# Reading a minibinder interface, swap by swap

The starting design was a 65-residue helical minibinder set against an ABC-type transport auxiliary lipoprotein component domain-containing protein from Neisseriaceae. All structures and outcomes here came from computation, not experiment.

Target: MKKYLWLAALGILSACASSADNNTHYHQLPDSAFHAPTQRNNEVAIQIVLAEPLKNENLLYQTDDYHLNFAQKNLWAAPLSDALAANLANKLNAFSGSHTYVPQPLADSNASILKVYFDRFQGTYRGETQISGYAQSANGARRPFVIATPQRGDGYTAMLDSLNAGLSEVAQIIAR

Starting design: MEEKFDAAVEEAVAEIEGLDERTAAIRIAEAAERIMRRFGIDPDDDDAGWRLIQRLYREWKERRQ

Modelled complex:
């Protein structure tokens, strides 16, 4: 093996490695640890369905009406579908006295299914986050949601707070 | 260095001041990339890039008031 060939390759790898390895941040969606209720009445299983862009690990923001940025160094700490199921379960359980909402893998096998589809879950250039999709109850009723929530400050921490506030609006729509 | 960065931001906003929002957003994303390159900010630093886009958009919008 010639040292000179490897020195050239190492130089390239060192530049890429130094920029990638130390700067990646893993973000938790707020309120995404499921708080199992002590009393479980009439369980409803939350099934999250994601549009294709939301299936990646990248945090997302829209730079203009035509482009969506996939953050290369800012990633979800857990699968987004799992985080959303826990977040919505926690929020819905704060409203409900007659039903217990549980992420589908943790629910009773007899539980009815609440399907929540998301096609947007992202920051934007406009100083707000966007959440859109629909919730479908077991009886087939669909409730669409289109939520824009102001972002209080810049960057990903402010985006997460705005998205969490928007999920409270989604939970309210579901609970109606 | 901060003064030169702030001046570059102000200059970019002035160049797009009269544009409509859809066109301005595209030009803001382009300006952010250019400013990052000029000041040696890692093009893969998503957080820095997005914060700059947000700042450019906010300052652009304020000038239209």
């Amino acid at each position: 093996m010639k040292k000179y060939l490897w020195l050239a390759a190492l130089g390239i790898l060192s530049a890429c490695a130094s920029s990638a390895d130390n700067n990646t941040h893993y973000h938790q969606l707020p309120d995404s640890a499921f708080h199992a209720p002590t009393q479980r009445n009439n369980e409803v299983a939350i099934q999250i369905v994601l549009a294709e862009p939301l299936k990646n690990e990248n945090l997302l923001y829209q730079t203009d009406d035509y482009h969506l940025n996939f953050a290369q160094k800012n990633l979800w700490a857990a699968p987004l579908s799992d985080a959303l199921a826990a977040n919505l379960a926690n929020k819905l359980n704060a409203f409900s006295g007659s039903h217990t909402y549980v992420p589908q893998p943790l629910a009773d096998s007899n539980a009815s299914i609440l399907k929540v589809y998301f096609d947007r879950f992202q920051g934007t250039y406009r100083g707000e986050t966007q959440i859109s999709g629909y919730a479908q109850s077991a009886n087939g009723a669909r409730r669409p949601f289109v939520i824009a929530t102001p972002q209080r400050g810049d960057g990903y921490t402010a985006m997460l707070d705005s998205l969490n506030a928007g999920l409270s609006e989604v939970a309210q729509i579901i609970a109606r | 260095m901060e003064e030169k960065f702030d001046a570059a931001v102000e200059e970019a906003v002035a160049e797009i001041e009269g544009l409509d929002e859809r066109t301005a957003a595209i030009r803001i994303a382009e300006a952010a990339e250019r400013i990052m390159r000029r000041f040696g900010i890692d093009p893969d630093d998503d957080d820095a890039g997005w914060r700059l886009i947000q700042r450019l958009y906010r300052e652009w919008k304020e000038r239209r008031q």

The binder's second helix lay against target D64, D65, Y66, Y125 and R126. Its third helix ran past target Y61, the loop holding Q72 and K73, and the stretch from D154 to M159. Each step below was made on the working design, the best one so far, and compared with it.

## 1. Y57H

Binder Y57, on the third helix, rested against target Y125 and R126. With histidine there, predicted affinity came out about level, and the swap was not kept. H57 held both contacts and added a hydrogen bond to the backbone of target Y125, suggesting that a smaller ring could do the same job.

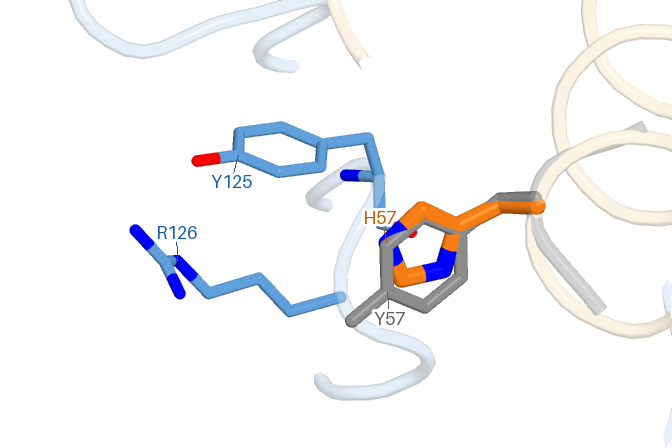
Y57H beside target Y125 and R126, with the old side chain in gray, the new one in orange and target residues in blue. These views use one predicted model apiece and draw its polar contacts as dashes; the description keeps to bonds found in a majority of the models.

## 2. D46E and R51L

On the third helix, binder D46 touched target A71, Q72 and Y156 and hydrogen-bonded to the backbone of Q72 and K73. Binder R51 lay against target D154 and G155, bonding to the D154 backbone. With both swaps, the binder was predicted to grip far worse.

E46 gained bonds to target N74 but left Y156, while L51 kept only a touch on D154. Leucine cannot replace arginine's hydrogen bond, a plausible cost, though either swap could have been responsible.

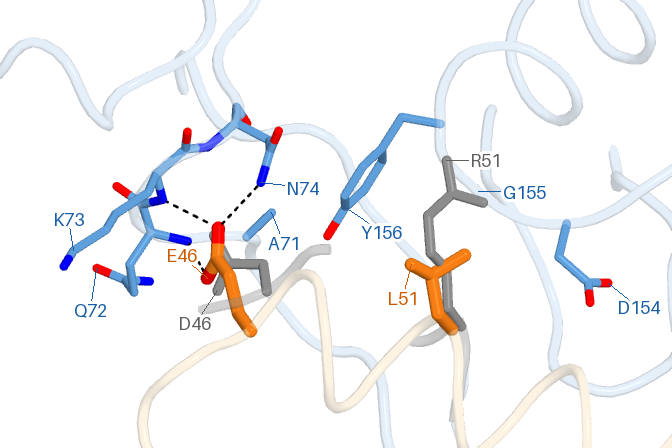
D46E and R51L with target A71, Q72, K73, N74, D154, G155 and Y156.

## 3. R58K

Binder R58, late in the third helix, formed a salt bridge with target D154. Lysine here reduced predicted binding. The bridge survived, so the contacts did not explain the drop, although arginine's broad, forked tip may pair better with a carboxylate.

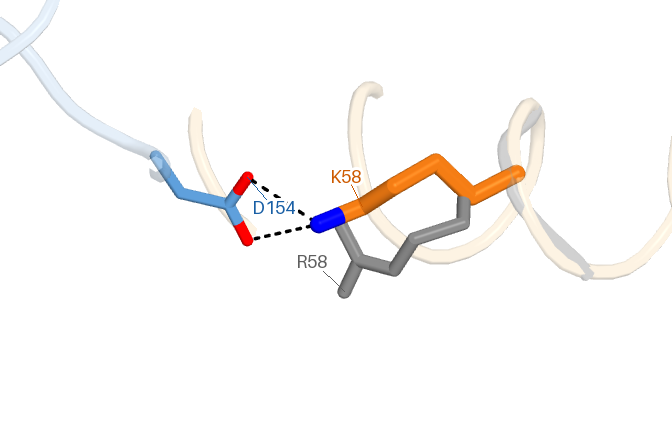
R58K next to target D154.

## 4. E21R and R51K

Binder E21, on the second helix, made a salt bridge with target R126, and binder R51 bonded to the backbone of target D154. Per the model, binding after the pair moved downward.

R21 found a salt bridge with target D65 and a hydrogen bond to Y125, but put positive charge near R126. K51 stayed against target D154 and G155 without the backbone bond. Repulsion, the missing bond or both may have hurt.

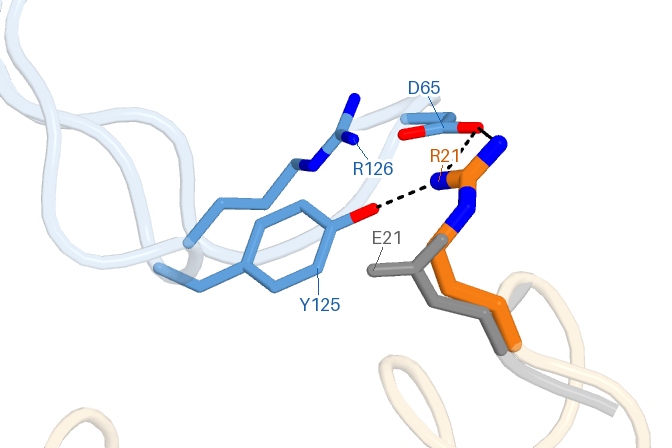
E21R among target D65, Y125 and R126.

## 5. A25R

Binder A25, on the second helix, nestled against target D64 and Y125. Arginine in its place worsened predicted binding sharply. The model could no longer place the binder reliably, so there were no new contacts to read. The long side chain probably did not fit.

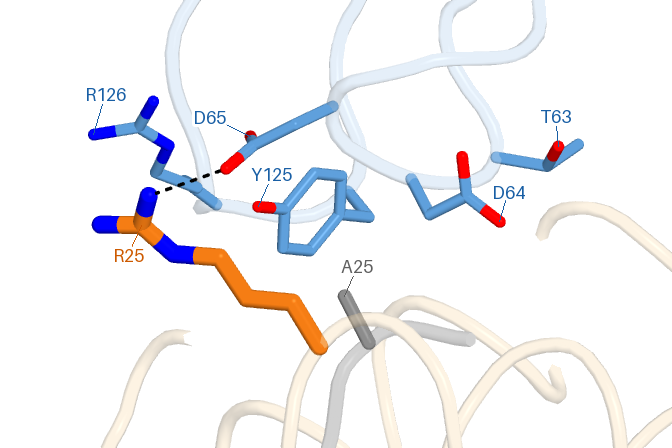
A25R with target T63, D64, D65, Y125 and R126.

## 6. E21D and Y57V

Binder E21 paired with target R126, while binder Y57 leaned on target Y125 and R126. Shortening both sent predicted affinity steeply down, again with no trustworthy pose. Two holds on the same target loop may have loosened at once, but their effects could not be separated.

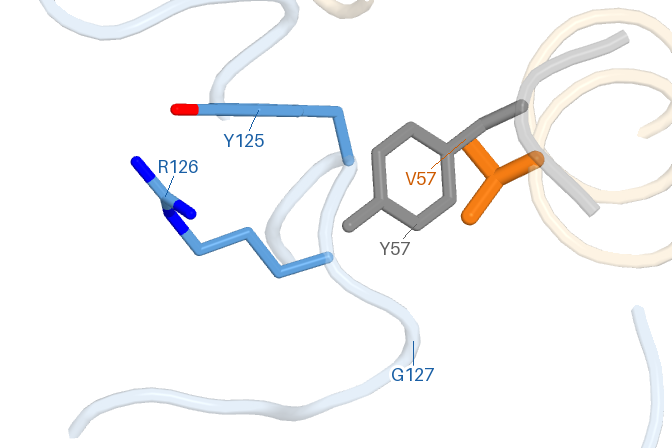
Y57V near target Y125, R126 and G127.

## 7. D47N

Binder D47, early in the third helix, sat against target Y156. With asparagine, similar in size but neutral, the modelled grip was far worse. N47 still touched target Y156, but neighboring binder D46 lost its packing against target Q72 and Y156. The charge may have helped seat this end of the helix.

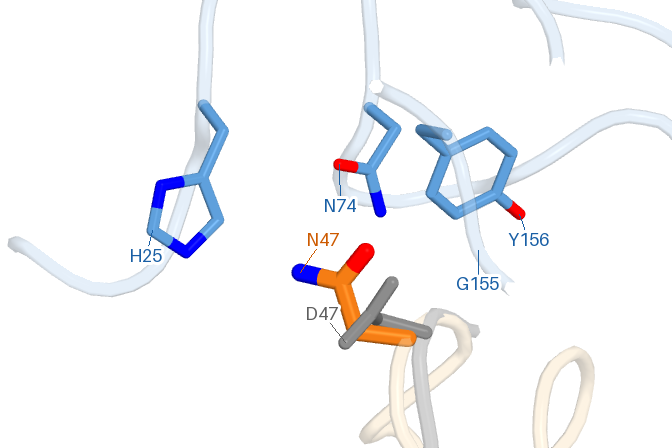
D47N with target H25, N74, G155 and Y156.

## 8. D42N

Binder D42, in the loop before the third helix, formed a salt bridge with target K73. Asparagine here left predicted binding about the same and was not adopted. N42 made no lasting contact with the target, so the bridge was probably worth little, as is common for exposed charge pairs.

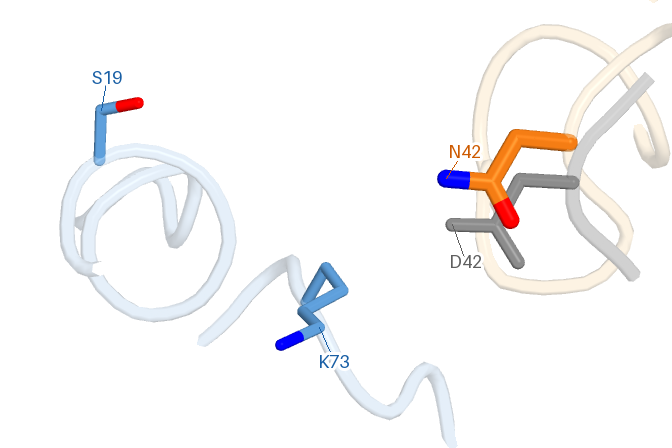
D42N near target S19 and K73.

## 9. R51E

Binder R51 lay along target D154 and G155 and donated a hydrogen bond to the D154 backbone. After this charge reversal, computed binding fell a long way.

E51 had no stable target contact, and binder D47 came off target Y156. An acid was likely unwelcome beside target D154. Leucine and lysine had also lost the backbone bond, but only this step tested position 51 alone.

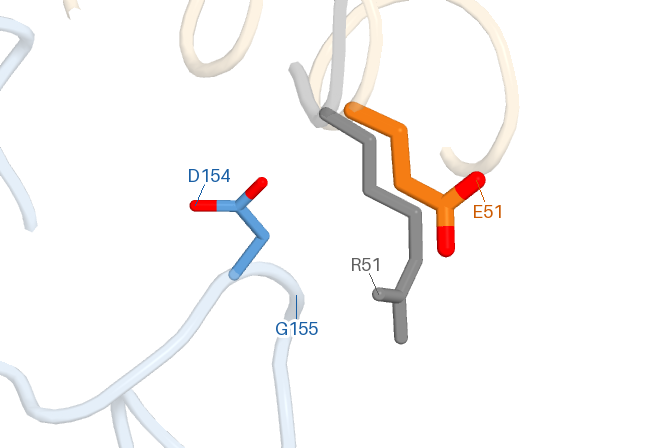
R51E beside target D154 and G155.

## 10. R22H and A25N

On the second helix, binder R22 formed a salt bridge with target D65 and both packed against and hydrogen-bonded to Y66. Binder A25 touched target D64 and Y125. Together, the swaps greatly worsened predicted binding.

H22 kept only the packing on target Y66. N25 added a hydrogen bond to target Y125, but binder I26 lost touch with target D64 and Y66. Lost polar contacts at 22 or extra bulk at 25 could each have unseated the helix.

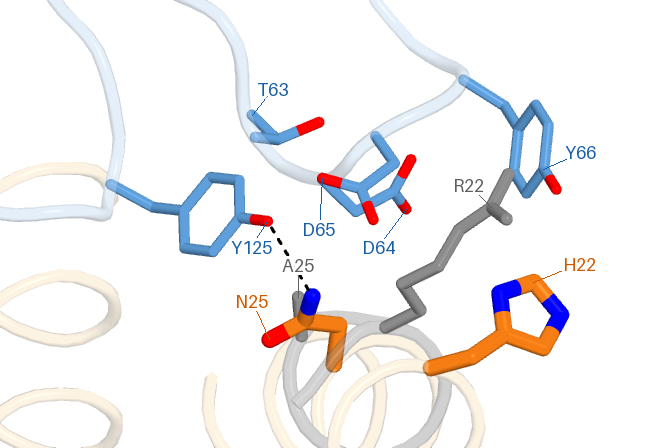
R22H and A25N with target T63, D64, D65, Y66 and Y125.

## 11. D47E

Binder D47 touched only target Y156. With glutamate, one carbon longer, predicted affinity rose, and this became the working design.

E47 lay against target G155 and Y156 and hydrogen-bonded to the Y156 backbone, while binder D46 gained its own bond to that tyrosine. Read alongside D47N, this suggested that the position favored an acid long enough to reach the backbone.

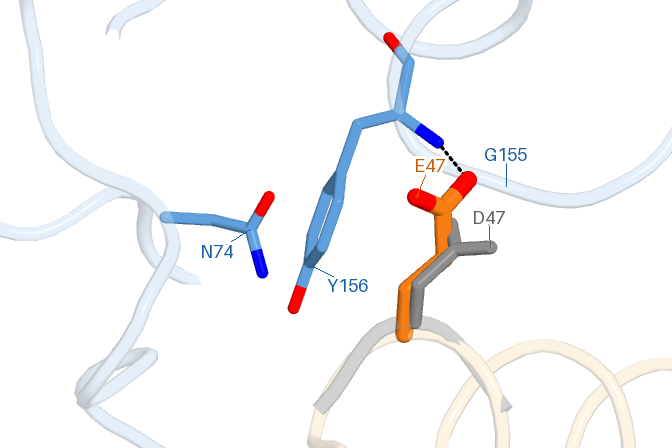
D47E with target N74, G155 and Y156, the old binder laid onto the new pose.

## 12. A25G and I53L

Binder A25 sat against target D64 and Y125, whereas binder I53, on the third helix, only grazed target Y61, T63 and Y125. With both swaps, the binder was expected to hold far less well.

L53 settled against target Y61 and T63, but G25 hardly reached the target, and binder E47 lost its backbone bond to target Y156. Glycine removes a methyl group and tends to destabilize helices, which made it a suspect, though neither swap was tested alone.

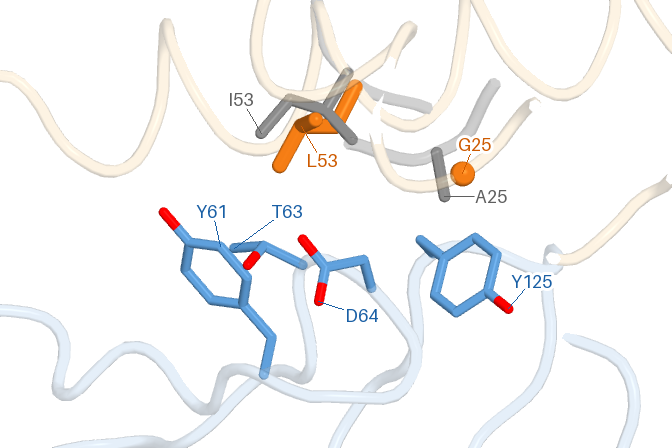
A25G and I53L with target Y61, T63, D64 and Y125.

## 13. W50Y

Binder W50, in the middle of the third helix, pressed against target Y61, G123 and Y156. Tyrosine here boosted predicted binding and was carried forward with E47.

Y50 contacted target Y61, G155, Y156 and M159 and hydrogen-bonded to Q151, while binder I53 closed in on target Y61. The smaller ring may have let the helix sit more snugly.

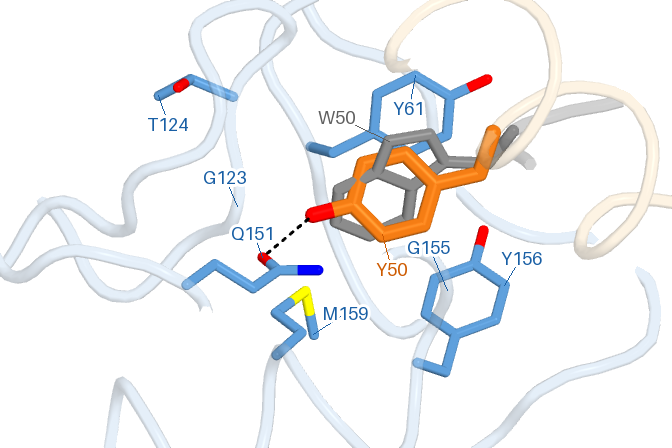
W50Y among target Y61, G123, T124, Q151, G155, Y156 and M159.

## 14. I16Q and G49F

Binder I16, on the first helix, had no consistent target contact, and binder G49, on the third, just brushed target Y61. Modelled binding after the pair moved upward, and both joined the working design.

Q16 stayed off the interface, while F49 packed against target Y61. Filling that gap with a ring, and removing a glycine from a helix, was the likelier explanation, but an indirect contribution from Q16 could not be excluded.

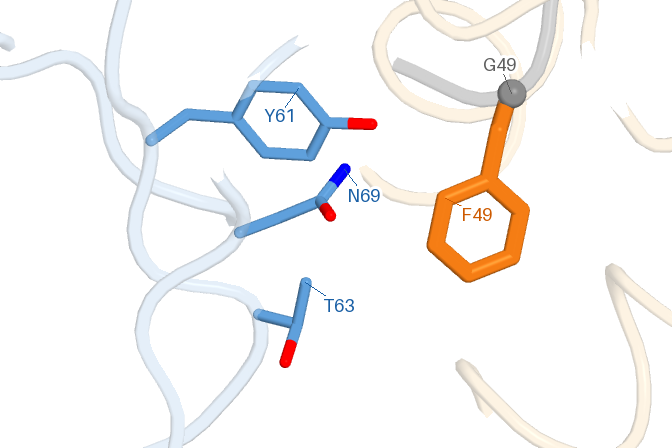
G49F beside target Y61, T63 and N69.

## 15. Y50F

Binder Y50 now touched target Y61, G123, T124, G155, Y156 and M159, with hydrogen bonds to Q151 and the T124 backbone. Removing its hydroxyl left predicted binding roughly unchanged, so tyrosine stayed.

F50 lost the hydrogen bonds but still met target Y61, G155, Y156 and M159. The ring's fit apparently mattered more than its polar tip.

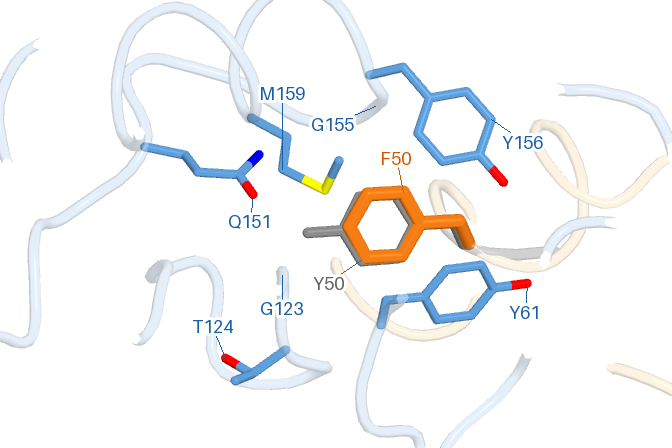
Y50F among target Y61, G123, T124, Q151, G155, Y156 and M159.

## What this target wants

The best design came from step 14 and carried I16Q, D47E, G49F and W50Y. It was predicted to bind far better than the start, with a confidently modelled interface.

Final design: MEEKFDAAVEEAVAEQEGLDERTAAIRIAEAAERIMRRFGIDPDDDEAFYRLIQRLYREWKERRQ

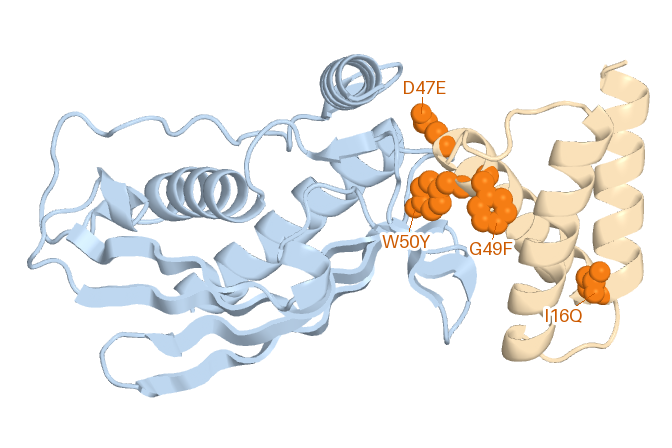
The whole final complex, with the target in pale blue, the binder in pale orange and side chains that differ from the start as orange spheres.

On the binder's third helix, the predictions favored a single aromatic ring at 50, tyrosine or phenylalanine, and probably another at 49 against target Y61. They preferred glutamate at 47, reaching the backbone of target Y156, and arginines at 51 and 58 beside target D154. Position 57 accepted tyrosine or histidine against target Y125 and R126. Binder D46 was best left bonding to the target's Q72–K73 loop, though it was never changed alone, while the charge on binder D42 seemed dispensable.

On the second helix, the predictions favored alanine at 25. They also supported keeping binder E21 opposite target R126 and binder R22 opposite target D65 and Y66, with less certainty because those changed only in paired swaps. The clearest things to avoid were a long side chain at 25, an acid at 51, asparagine at 47 and lysine at 58.